Nanobody mutations against a Pseudoclavibacter N-acetyltransferase

Target, the N-acetyltransferase (possibly a single domain of it): MDGMSGTVFRQDTESERFVLRDEEGALLSAVDYRVNGPVIALTHVFTPPALRGRGWAAEAMRHTVDHIAQQGDLRVRPSCWYAARWFERHPERASLLVDASAAH

Starting nanobody, numbered sequentially rather than by an antibody scheme: QVQLVESGGGLVQPGGSLRLSCAASGSTSSISAMGWYRQAPGEQRESVASMDSEGEATYADSVKGRFTISRDNAKNTVALQMNSLKPEDTAVYYCHALSFSGFGARVYWGQGTQVTVSS

In silico complex, binder last:
């Protein structure tokens, strides 16, 4: 429970989402995904309305991106505006994105 | 499809300055962010600076206060003013662009321009 203010992050493979909860199990934010071959698309970022504006979506994205980077076998396609905006604000992570210029 | 063309690299003495420029062409209406990465021999490519479509800039800690990114959205260009250059800034500098389309966000890379800081 150190370092993350008492949050728990898990990948829920059955529902195809990454979930950030507090220690009591309450949902803080979730990142929906879909995997096609070597690409993981981040399709939706959800935060309960009462919890919006507190940074939970950004924390869920950070954990999600760190998890994907640690696995090392997928390139990321941010397929919703929040995920795309997150990568705009974290240019140090842009190398994880699908590379459109490598068509050859 | 987006093509990126860098210019402005070269050889400079420590403490000197260079200005890099990058022009985007092709399907540029979908570009949301542009910026710069660099790669020194034997190292991984690292982010240097990026600017989103609203003009918000982000910098690596190692270049804050010395480098300034600017963008001309009408011309789809991004520039990097590099002041107080150090030998550790020696690298190939790559322009990049994030593009958002119906298929999500993707990254395009330029071919790179060499910056060498040496006495």
């Amino acid at each position: 429970m150190d370092g993350m203010s008492g949050t728990v992050f898990r990948q829920d493979t059955e529902s195809e989402r990454f979930v950030l909860r507090d220690e009591e199990g309450a949902l803080l934010s979730a990142v929906d995904y879909r995997v096609n071959g070597p690409v993981i698309a981040l399709t939706h970022v959800f935060t309960p309305p009462a919890l919006r504006g507190r940074g939970w979506a950004a924390e869920a994205m950070r954990h999600t991106v760190d998890h994907i980077a640690q696995q090392g076998d997928l390139r990321v396609r941010p397929s919703c505006w929040y995920a795309a905006r997150w990568f705009e604000r974290h240019p140090e992570r842009a190398s994880l994105l699908v590379d459109a210029s490598a068509a050859h | 499809q987006v093509q990126l063309v860098e210019s402005g690299g070269g050889l400079v003495q420590p403490g000197g300055s260079l200005r890099l420029s990058c022009a985007a062409s092709g399907s540029t209406s979908s570009i949301s962010a542009m910026g710069w990465y660099r790669q020194a021999p034997g190292e991984q490519r690292e982010s240097v600076a990026s600017m989103d479509s609203e003009g918000e800039a982000t910098y690596a800690d190692s270049v804050k206060g010395r480098f300034t990114i600017s963008r001309d959205n009408a011309k789809n260009t991004v520039a990097l003013q590099m002041n107080s250059l150090k030998p550790e800034d020696t690298a190939v500098y790559y322009c990049h662009a994030l593009s958002f389309s119906g298929f999500g966000a993707r990254v395009y890379w330029g071919q790179g321009t060499q910056v060498t800081v040496s006495s």

Nothing here has been measured: every structure and every outcome is a computed prediction.

Trial 1. Problem: Arg106, in the binder's CDR3, rests against target Ala100. How does R106S compare with the starting design, which is the first reference? Solution: The mutation is expected to enhance affinity greatly and becomes the reference. Ser106 lies against target Val98 instead. Binder Ser53 gains a hydrogen bond to target Glu88, and the backbone hydrogen bond of binder Phe103 moves from target Arg77 to Ser79. Arginine had no charged partner here, and a small side chain may let the loop settle more closely.

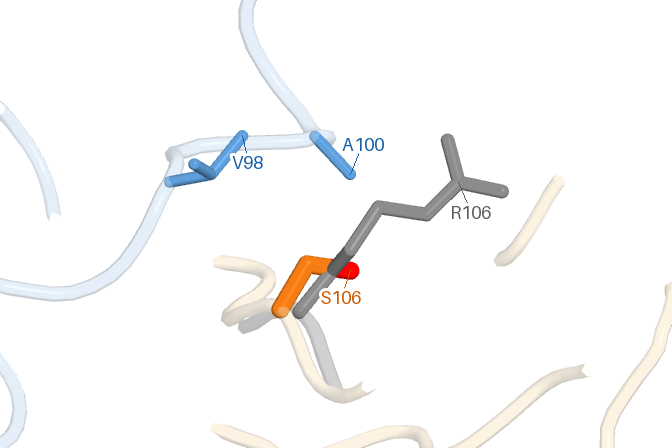
R106S beside target Val98 and Ala100, with the old side chain gray, the new one orange and the target's residues blue. Here and below, any dashes link polar atoms that lie close in one sampled model; only those that persist from model to model count as bonds in the text.

Trial 2. Problem: Binder Asp52, in CDR2, forms salt bridges with target Arg85 and Arg89 but also touches the like-charged Glu88. What follows from D52L? Solution: It scores below the reference. Leu52 still touches target Glu88, but the salt bridges disappear, along with the hydrogen bond from binder Ser53 to that glutamate. In this background, relief from charge repulsion apparently does not repay the lost polar contacts.

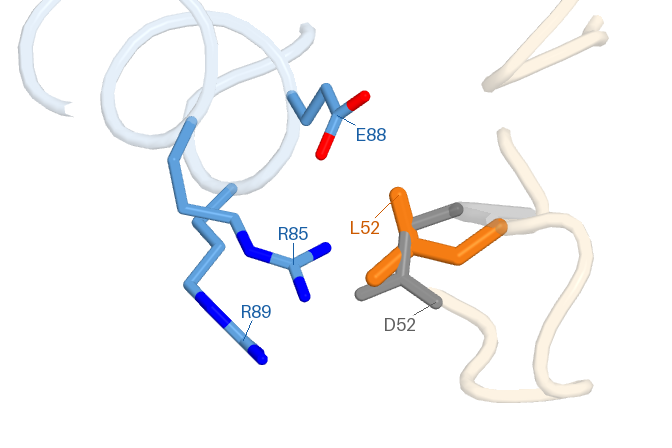
D52L with target Arg85, Glu88 and Arg89.

Trial 3. Problem: Binder Val107, in CDR3, sits against target Leu97 while its backbone hydrogen-bonds to the backbone of target Val98 and Ala100. What does V107T do? Solution: It is far inferior by the score. Thr107 keeps these contacts and adds target Asp99, but binder Tyr37 loses hydrogen bonds to the backbone of target Glu92 and Ala94, and binder Leu98 leaves target Phe87. Threonine has nearly the shape of valine, so the likely cost is a polar hydroxyl in a hydrophobic spot.

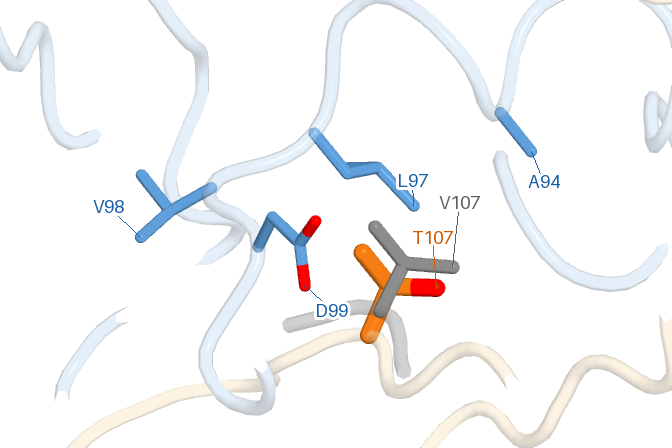
V107T among target Ala94, Leu97, Val98 and Asp99.

Trial 4. Problem: The reference still has Val107 next to target Leu97, with the acidic target Asp99 nearby. How does V107R fare? Solution: A large reduction in affinity is expected. The prediction finds no reliable binding arrangement, so no new contacts can be assigned. A long, charged side chain is probably hard to accommodate where the compact valine sits.

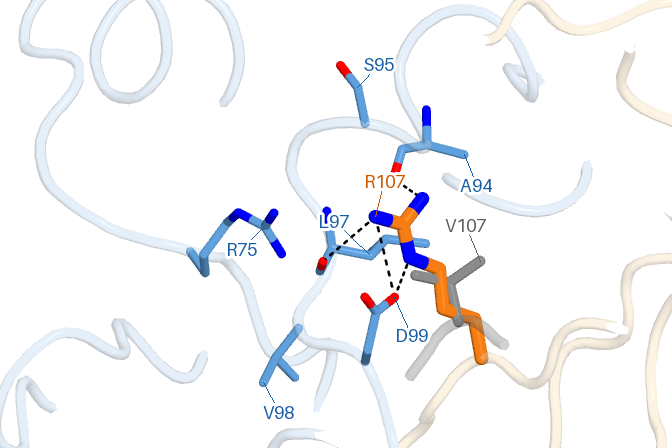
V107R with target Arg75, Ala94, Ser95, Leu97, Val98 and Asp99.

Trial 5. Problem: D52E keeps the charge of binder Asp52, which pairs with target Arg85 and Arg89 beside Glu88, and lengthens the side chain by a methylene. What is the effect? Solution: The variant scores far below the reference. Glu52 retains the salt bridge to target Arg85 but no longer engages Arg89 or Glu88. The longer reach may misplace the carboxylate, although the contacts do not explain why this costs more than removing the charge with leucine.

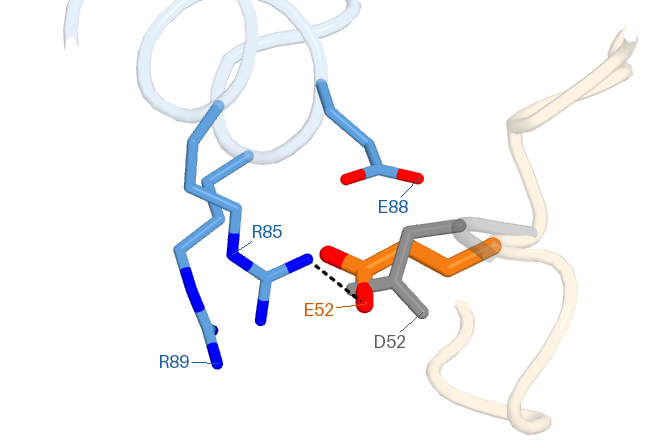
D52E near target Arg85, Glu88 and Arg89.

Trial 6. Problem: Binder Gly104, in CDR3, only grazes target Arg77, Pro78 and Ser79. What happens when G104V gives it a side chain? Solution: The mutation is expected to reduce affinity. Val104 meets target Arg77, and binder Phe103 reaches target Cys80 and Trp81. However, binder Ser32 loses its hydrogen bond to target Glu88, and binder Asp52 loses its salt bridges. Glycine may allow a loop shape that a branched residue resists, with effects that spread across the interface.

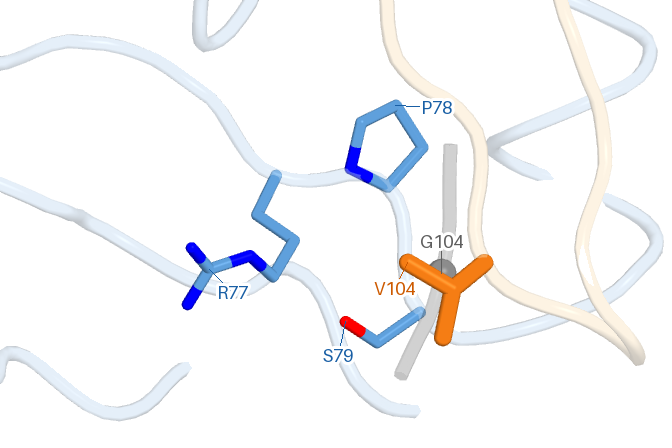
G104V alongside target Arg77, Pro78 and Ser79.

Trial 7. Problem: In CDR3, binder Phe100 touches target Ala84 and binder Ser106 touches target Val98. How does F100M + S106R compare with the reference? Solution: The pair is inferior by the score. Met100 keeps the contact with target Ala84, while Arg106 returns to target Ala100. Since S106R undoes the gain of trial 1, arginine is the likely cause, but the effect of methionine is not tested separately.

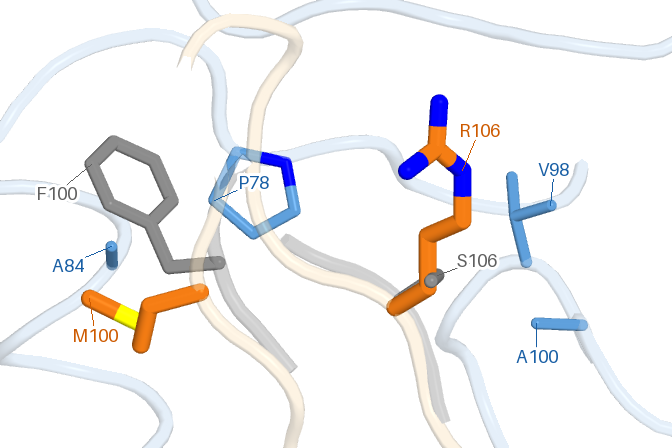
F100M + S106R with target Pro78, Ala84, Val98 and Ala100.

Trial 8. Problem: Binder Phe100 lies against Ala84 on a target helix. What comes of the larger ring in F100W? Solution: The variant scores above the reference and replaces it, so R106S + F100W is carried forward. Trp100 keeps target Ala84 and extends to Ser79 and Cys80 in the preceding loop, while binder Ser53 adds a backbone hydrogen bond to target Glu88. The broader indole probably covers surface that the phenyl ring left open.

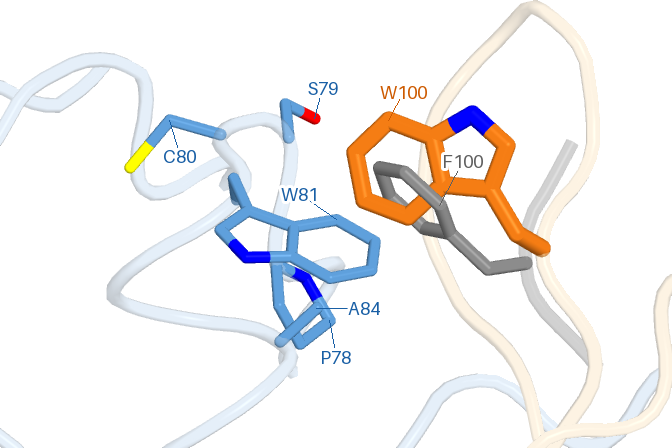
F100W with target Pro78, Ser79, Cys80, Trp81 and Ala84.

Trial 9. Problem: Binder Phe103, in CDR3, makes a backbone hydrogen bond to target Ser79. What does F103Y change? Solution: The variant scores about level with the reference, which keeps Phe103. Tyr103 makes the same hydrogen bond, and its hydroxyl finds no partner on the target. A contact made through the backbone is plausibly indifferent to so modest a change in the ring.

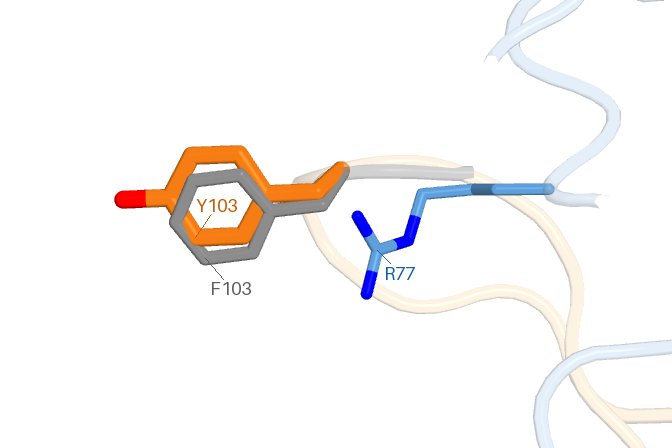
F103Y near target Arg77.

Trial 10. Problem: Binder Thr58, in CDR2, rests on target Pro91. How does the more hydrophobic T58L perform? Solution: Affinity is expected to fall. Leu58 touches target Arg89 as well as Pro91, but binder Ser47 shifts from target Glu92 to Pro91, and binder Tyr37 loses hydrogen bonds to the backbone of target Glu92 and Ala94. The extra bulk seems to nudge the nanobody's framework out of its favored position.

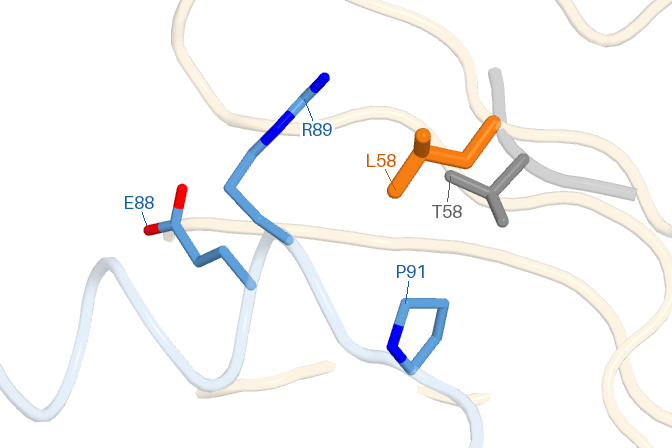
T58L beside target Glu88, Arg89 and Pro91.

Trial 11. Problem: Binder Tyr108, at the end of CDR3, lies against target Ala100 and Ser101. What results from Y108N? Solution: Little change in affinity is expected, and Tyr108 stays. Asn108 only brushes the same target residues. That the ring can go without a clear penalty suggests its contact contributes little.

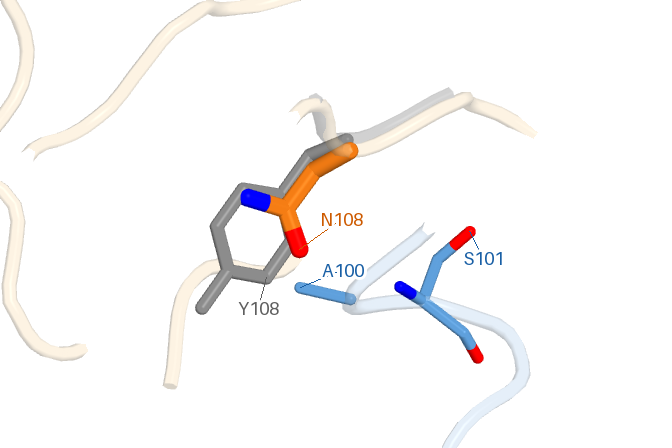
Y108N next to target Ala100 and Ser101.

Trial 12. Problem: In the present reference, binder Asp52 pairs with target Arg85 and sits near the like-charged Glu88. Binder Ala105, in CDR3, touches target Pro78 and shares a backbone hydrogen bond with it. How does D52L + A105L fare? Solution: The pair is superior by the score, and both mutations join the reference. Leu105 keeps the Pro78 contacts and reaches target Ala84, while Leu52 lies against target Glu88. Binder Glu56 gains a salt bridge to target Arg89, although binder Ser53 loses its hydrogen bonding to Glu88 and binder Leu98 leaves target Phe87. D52L alone was unfavorable in trial 2, so hydrophobic filling by Leu105 is a plausible source of the gain. Still, A105L is never tested alone and the background has changed, so neither mutation can claim the credit.

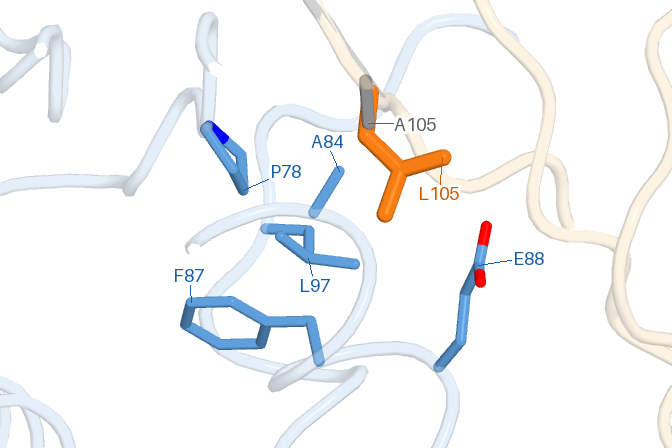
A105L among target Pro78, Ala84, Phe87, Glu88 and Leu97.

Trial 13. Problem: Binder Tyr108 still contacts target Ala100 and Ser101. What is the effect of Y108H? Solution: It is roughly equivalent by the score, so the reference stands. His108 holds on to target Ala100 but not Ser101. As with asparagine, the result suggests that this position tolerates smaller polar side chains.

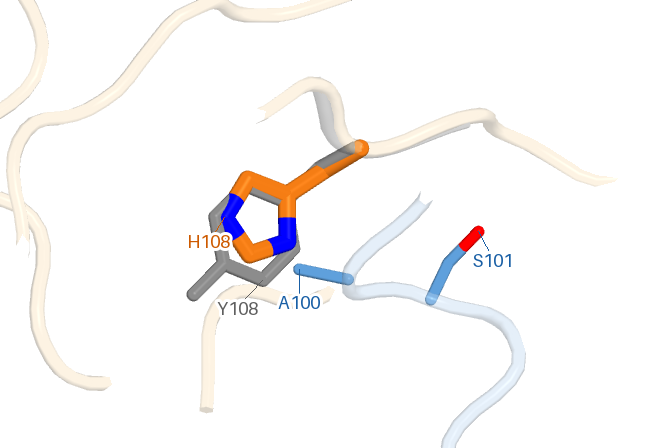
Y108H with target Ala100 and Ser101.

Trial 14. Problem: Binder Leu105 spans target Pro78 and Ala84 and hydrogen-bonds to Pro78 through its backbone. What does L105Y bring? Solution: It is expected to reduce affinity sharply. Tyr105 preserves those contacts and adds target Phe87, but binder Leu98 loses touch with target Glu88 and binder Gln1 loses a hydrogen bond to target His104. The rigid, hydroxyl-bearing ring may be too large or too polar for this recess.

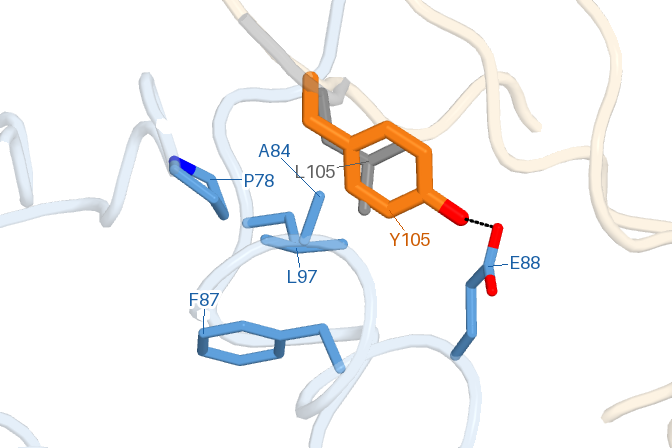
L105Y with target Pro78, Ala84, Phe87, Glu88 and Leu97.

Trial 15. Problem: Binder Gly104 makes only glancing contact with target Arg77, Pro78 and Ser79, and binder Tyr108 touches target Ala100 and Ser101. How does G104W + Y108G compare? Solution: The pair scores far below the reference, and no trustworthy model of the complex emerges. Trp104 is the likelier cause, since valine was unfavorable there and position 108 accepted other residues. Glycine at 108 could also loosen the loop, and the trial cannot separate these effects.

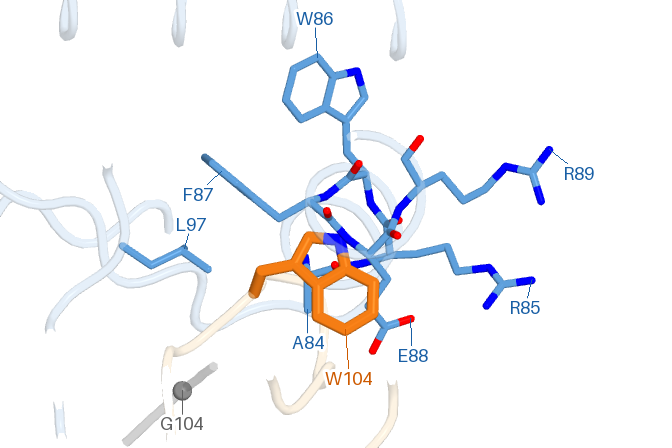
G104W, laid onto the reference pose, with target Ala84, Arg85, Trp86, Phe87, Glu88, Arg89 and Leu97.

Trial 16. Problem: Binder Val107 combines a side-chain contact to target Leu97 with backbone hydrogen bonds to target Val98 and Ala100. What follows from V107P? Solution: The variant is markedly inferior by the score. Pro107 touches target Leu97 and Val98, but the backbone hydrogen bonds are gone. Binder Leu98 also separates from target Leu97, and binder Thr58 from target Pro91. Proline has no amide hydrogen to donate and restricts the backbone, which probably breaks the pairing despite its nonpolar ring.

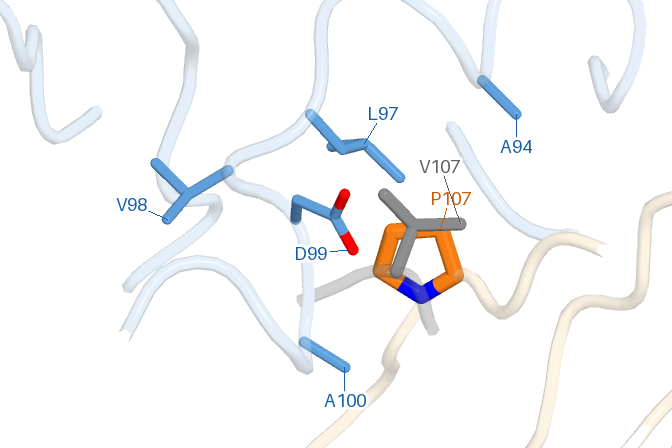
V107P beside target Ala94, Leu97, Val98, Asp99 and Ala100.

Trial 17. Problem: Binder Ser50, in CDR2, sits against target Pro91, while binder Phe103 now only skims target Arg77 and Ser79. What does S50R + F103A do? Solution: A large drop in affinity is expected. Arg50 stays on target Pro91 without forming a salt bridge, Ala103 touches target Arg77, and binder Tyr37 loses its hydrogen bond to the backbone of target Ser95. An unpaired charge could crowd the Pro91 site, or removing the ring could alter CDR3; neither mutation is tested alone.

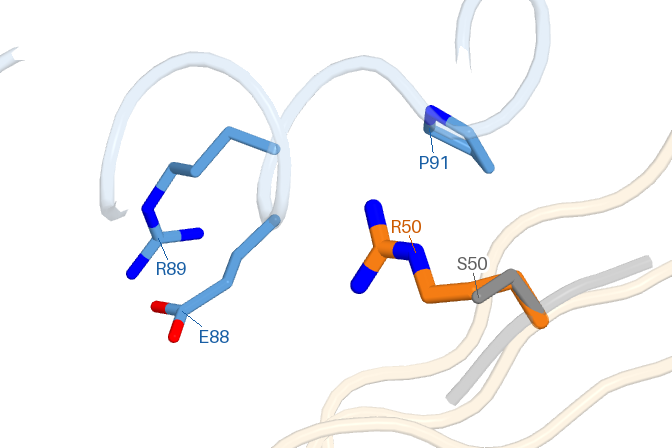
S50R with target Glu88, Arg89 and Pro91.

Trial 18. Problem: Binder Leu98, in CDR3, contacts target Glu88 and Leu97. How does L98W fare? Solution: It scores far below the reference. Trp98 additionally reaches target Phe87, Pro91 and Ala94, and binder Phe103 regains its backbone hydrogen bond to target Ser79. Yet binder Tyr37 loses its hydrogen bond to the backbone of target Ser95, and binder Trp109 no longer lies against that serine. The indole probably overfills the space and pushes these framework residues away.

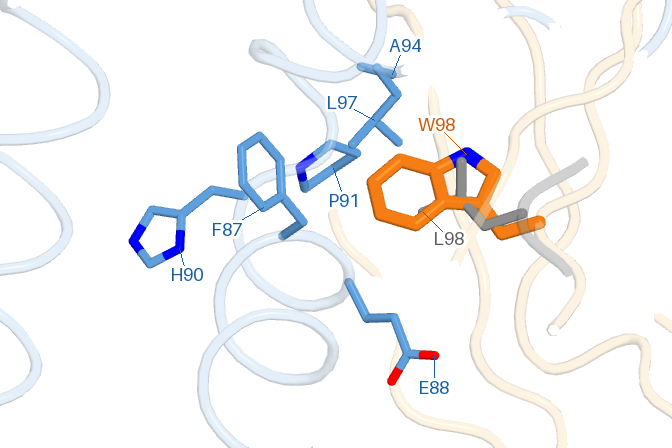
L98W among target Phe87, Glu88, His90, Pro91, Ala94 and Leu97.

Trial 19. Problem: Binder Glu56, in CDR2, forms a salt bridge with target Arg89. What is the result of E56M? Solution: The mutation is expected to reduce affinity. Met56 lies along target Arg89 but cannot pair with its charge. Binder Trp100 gains a hydrogen bond to target Glu88, whereas binder Glu54 loses its salt bridge to target Arg85, and binder Leu98 leaves target Glu88 and Leu97. This arginine-bearing face of the helix appears to prefer an acid at position 56.

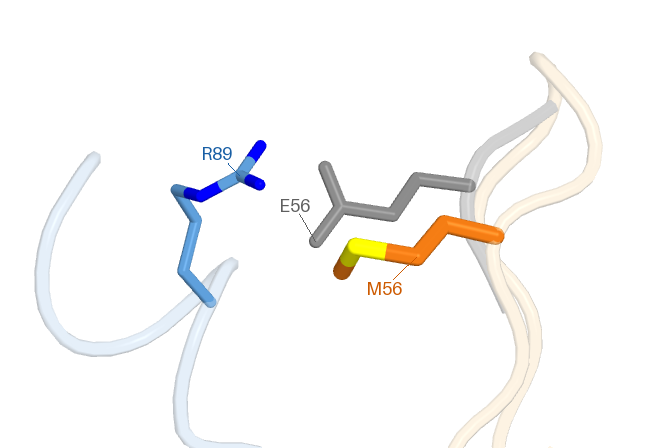
E56M next to target Arg89.

The best design overall is the reference from trial 12, carrying D52L + F100W + A105L + R106S. It scores far above the starting design, and its interface is predicted with confidence.

Final sequence: QVQLVESGGGLVQPGGSLRLSCAASGSTSSISAMGWYRQAPGEQRESVASMLSEGEATYADSVKGRFTISRDNAKNTVALQMNSLKPEDTAVYYCHALSWSGFGLSVYWGQGTQVTVSS

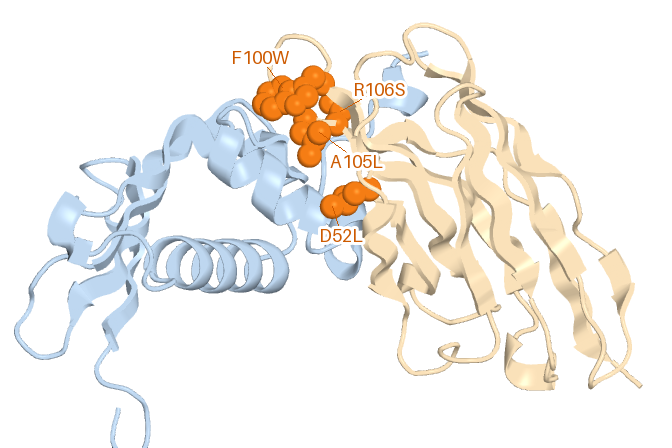
The whole final complex, with the target pale blue, the binder pale orange and the side chains that differ from the start as orange spheres.

The predictions favor a CDR3 that combines backbone hydrogen bonds with closely sized hydrophobic side chains. Binder Val107 pairs with the backbone of target Val98 and Ala100 and, with binder Leu98, covers target Leu97; it appears to need a compact, nonpolar side chain and a free backbone amide. Binder Trp100 and Leu105 cover the patch formed by target Pro78, Ser79 and Ala84. Serine is preferred to arginine at binder position 106, and glycine is favored at 104. There is more latitude at 108, and position 103 takes either phenylalanine or tyrosine.

Outside CDR3, the models favor binder Glu54 and Glu56 opposite target Arg85 and Arg89, binder Ser32 hydrogen-bonded to target Glu88, and the small Ser50 and Thr58 against target Pro91. Leucine at binder position 52 is supported only in company with Leu105. In the framework, binder Tyr37 hydrogen-bonds to the target backbone between Pro91 and Ser95, with Trp109 alongside, and several unfavorable variants disturb this arrangement.

The predictions argue against threonine, arginine or proline at binder position 107, large aromatic rings at 98 or 105, added bulk at 58 or 104, glutamate at 52, and removing the charge at 56. On this target, added contacts often score poorly when they come at the expense of existing hydrogen bonds and salt bridges.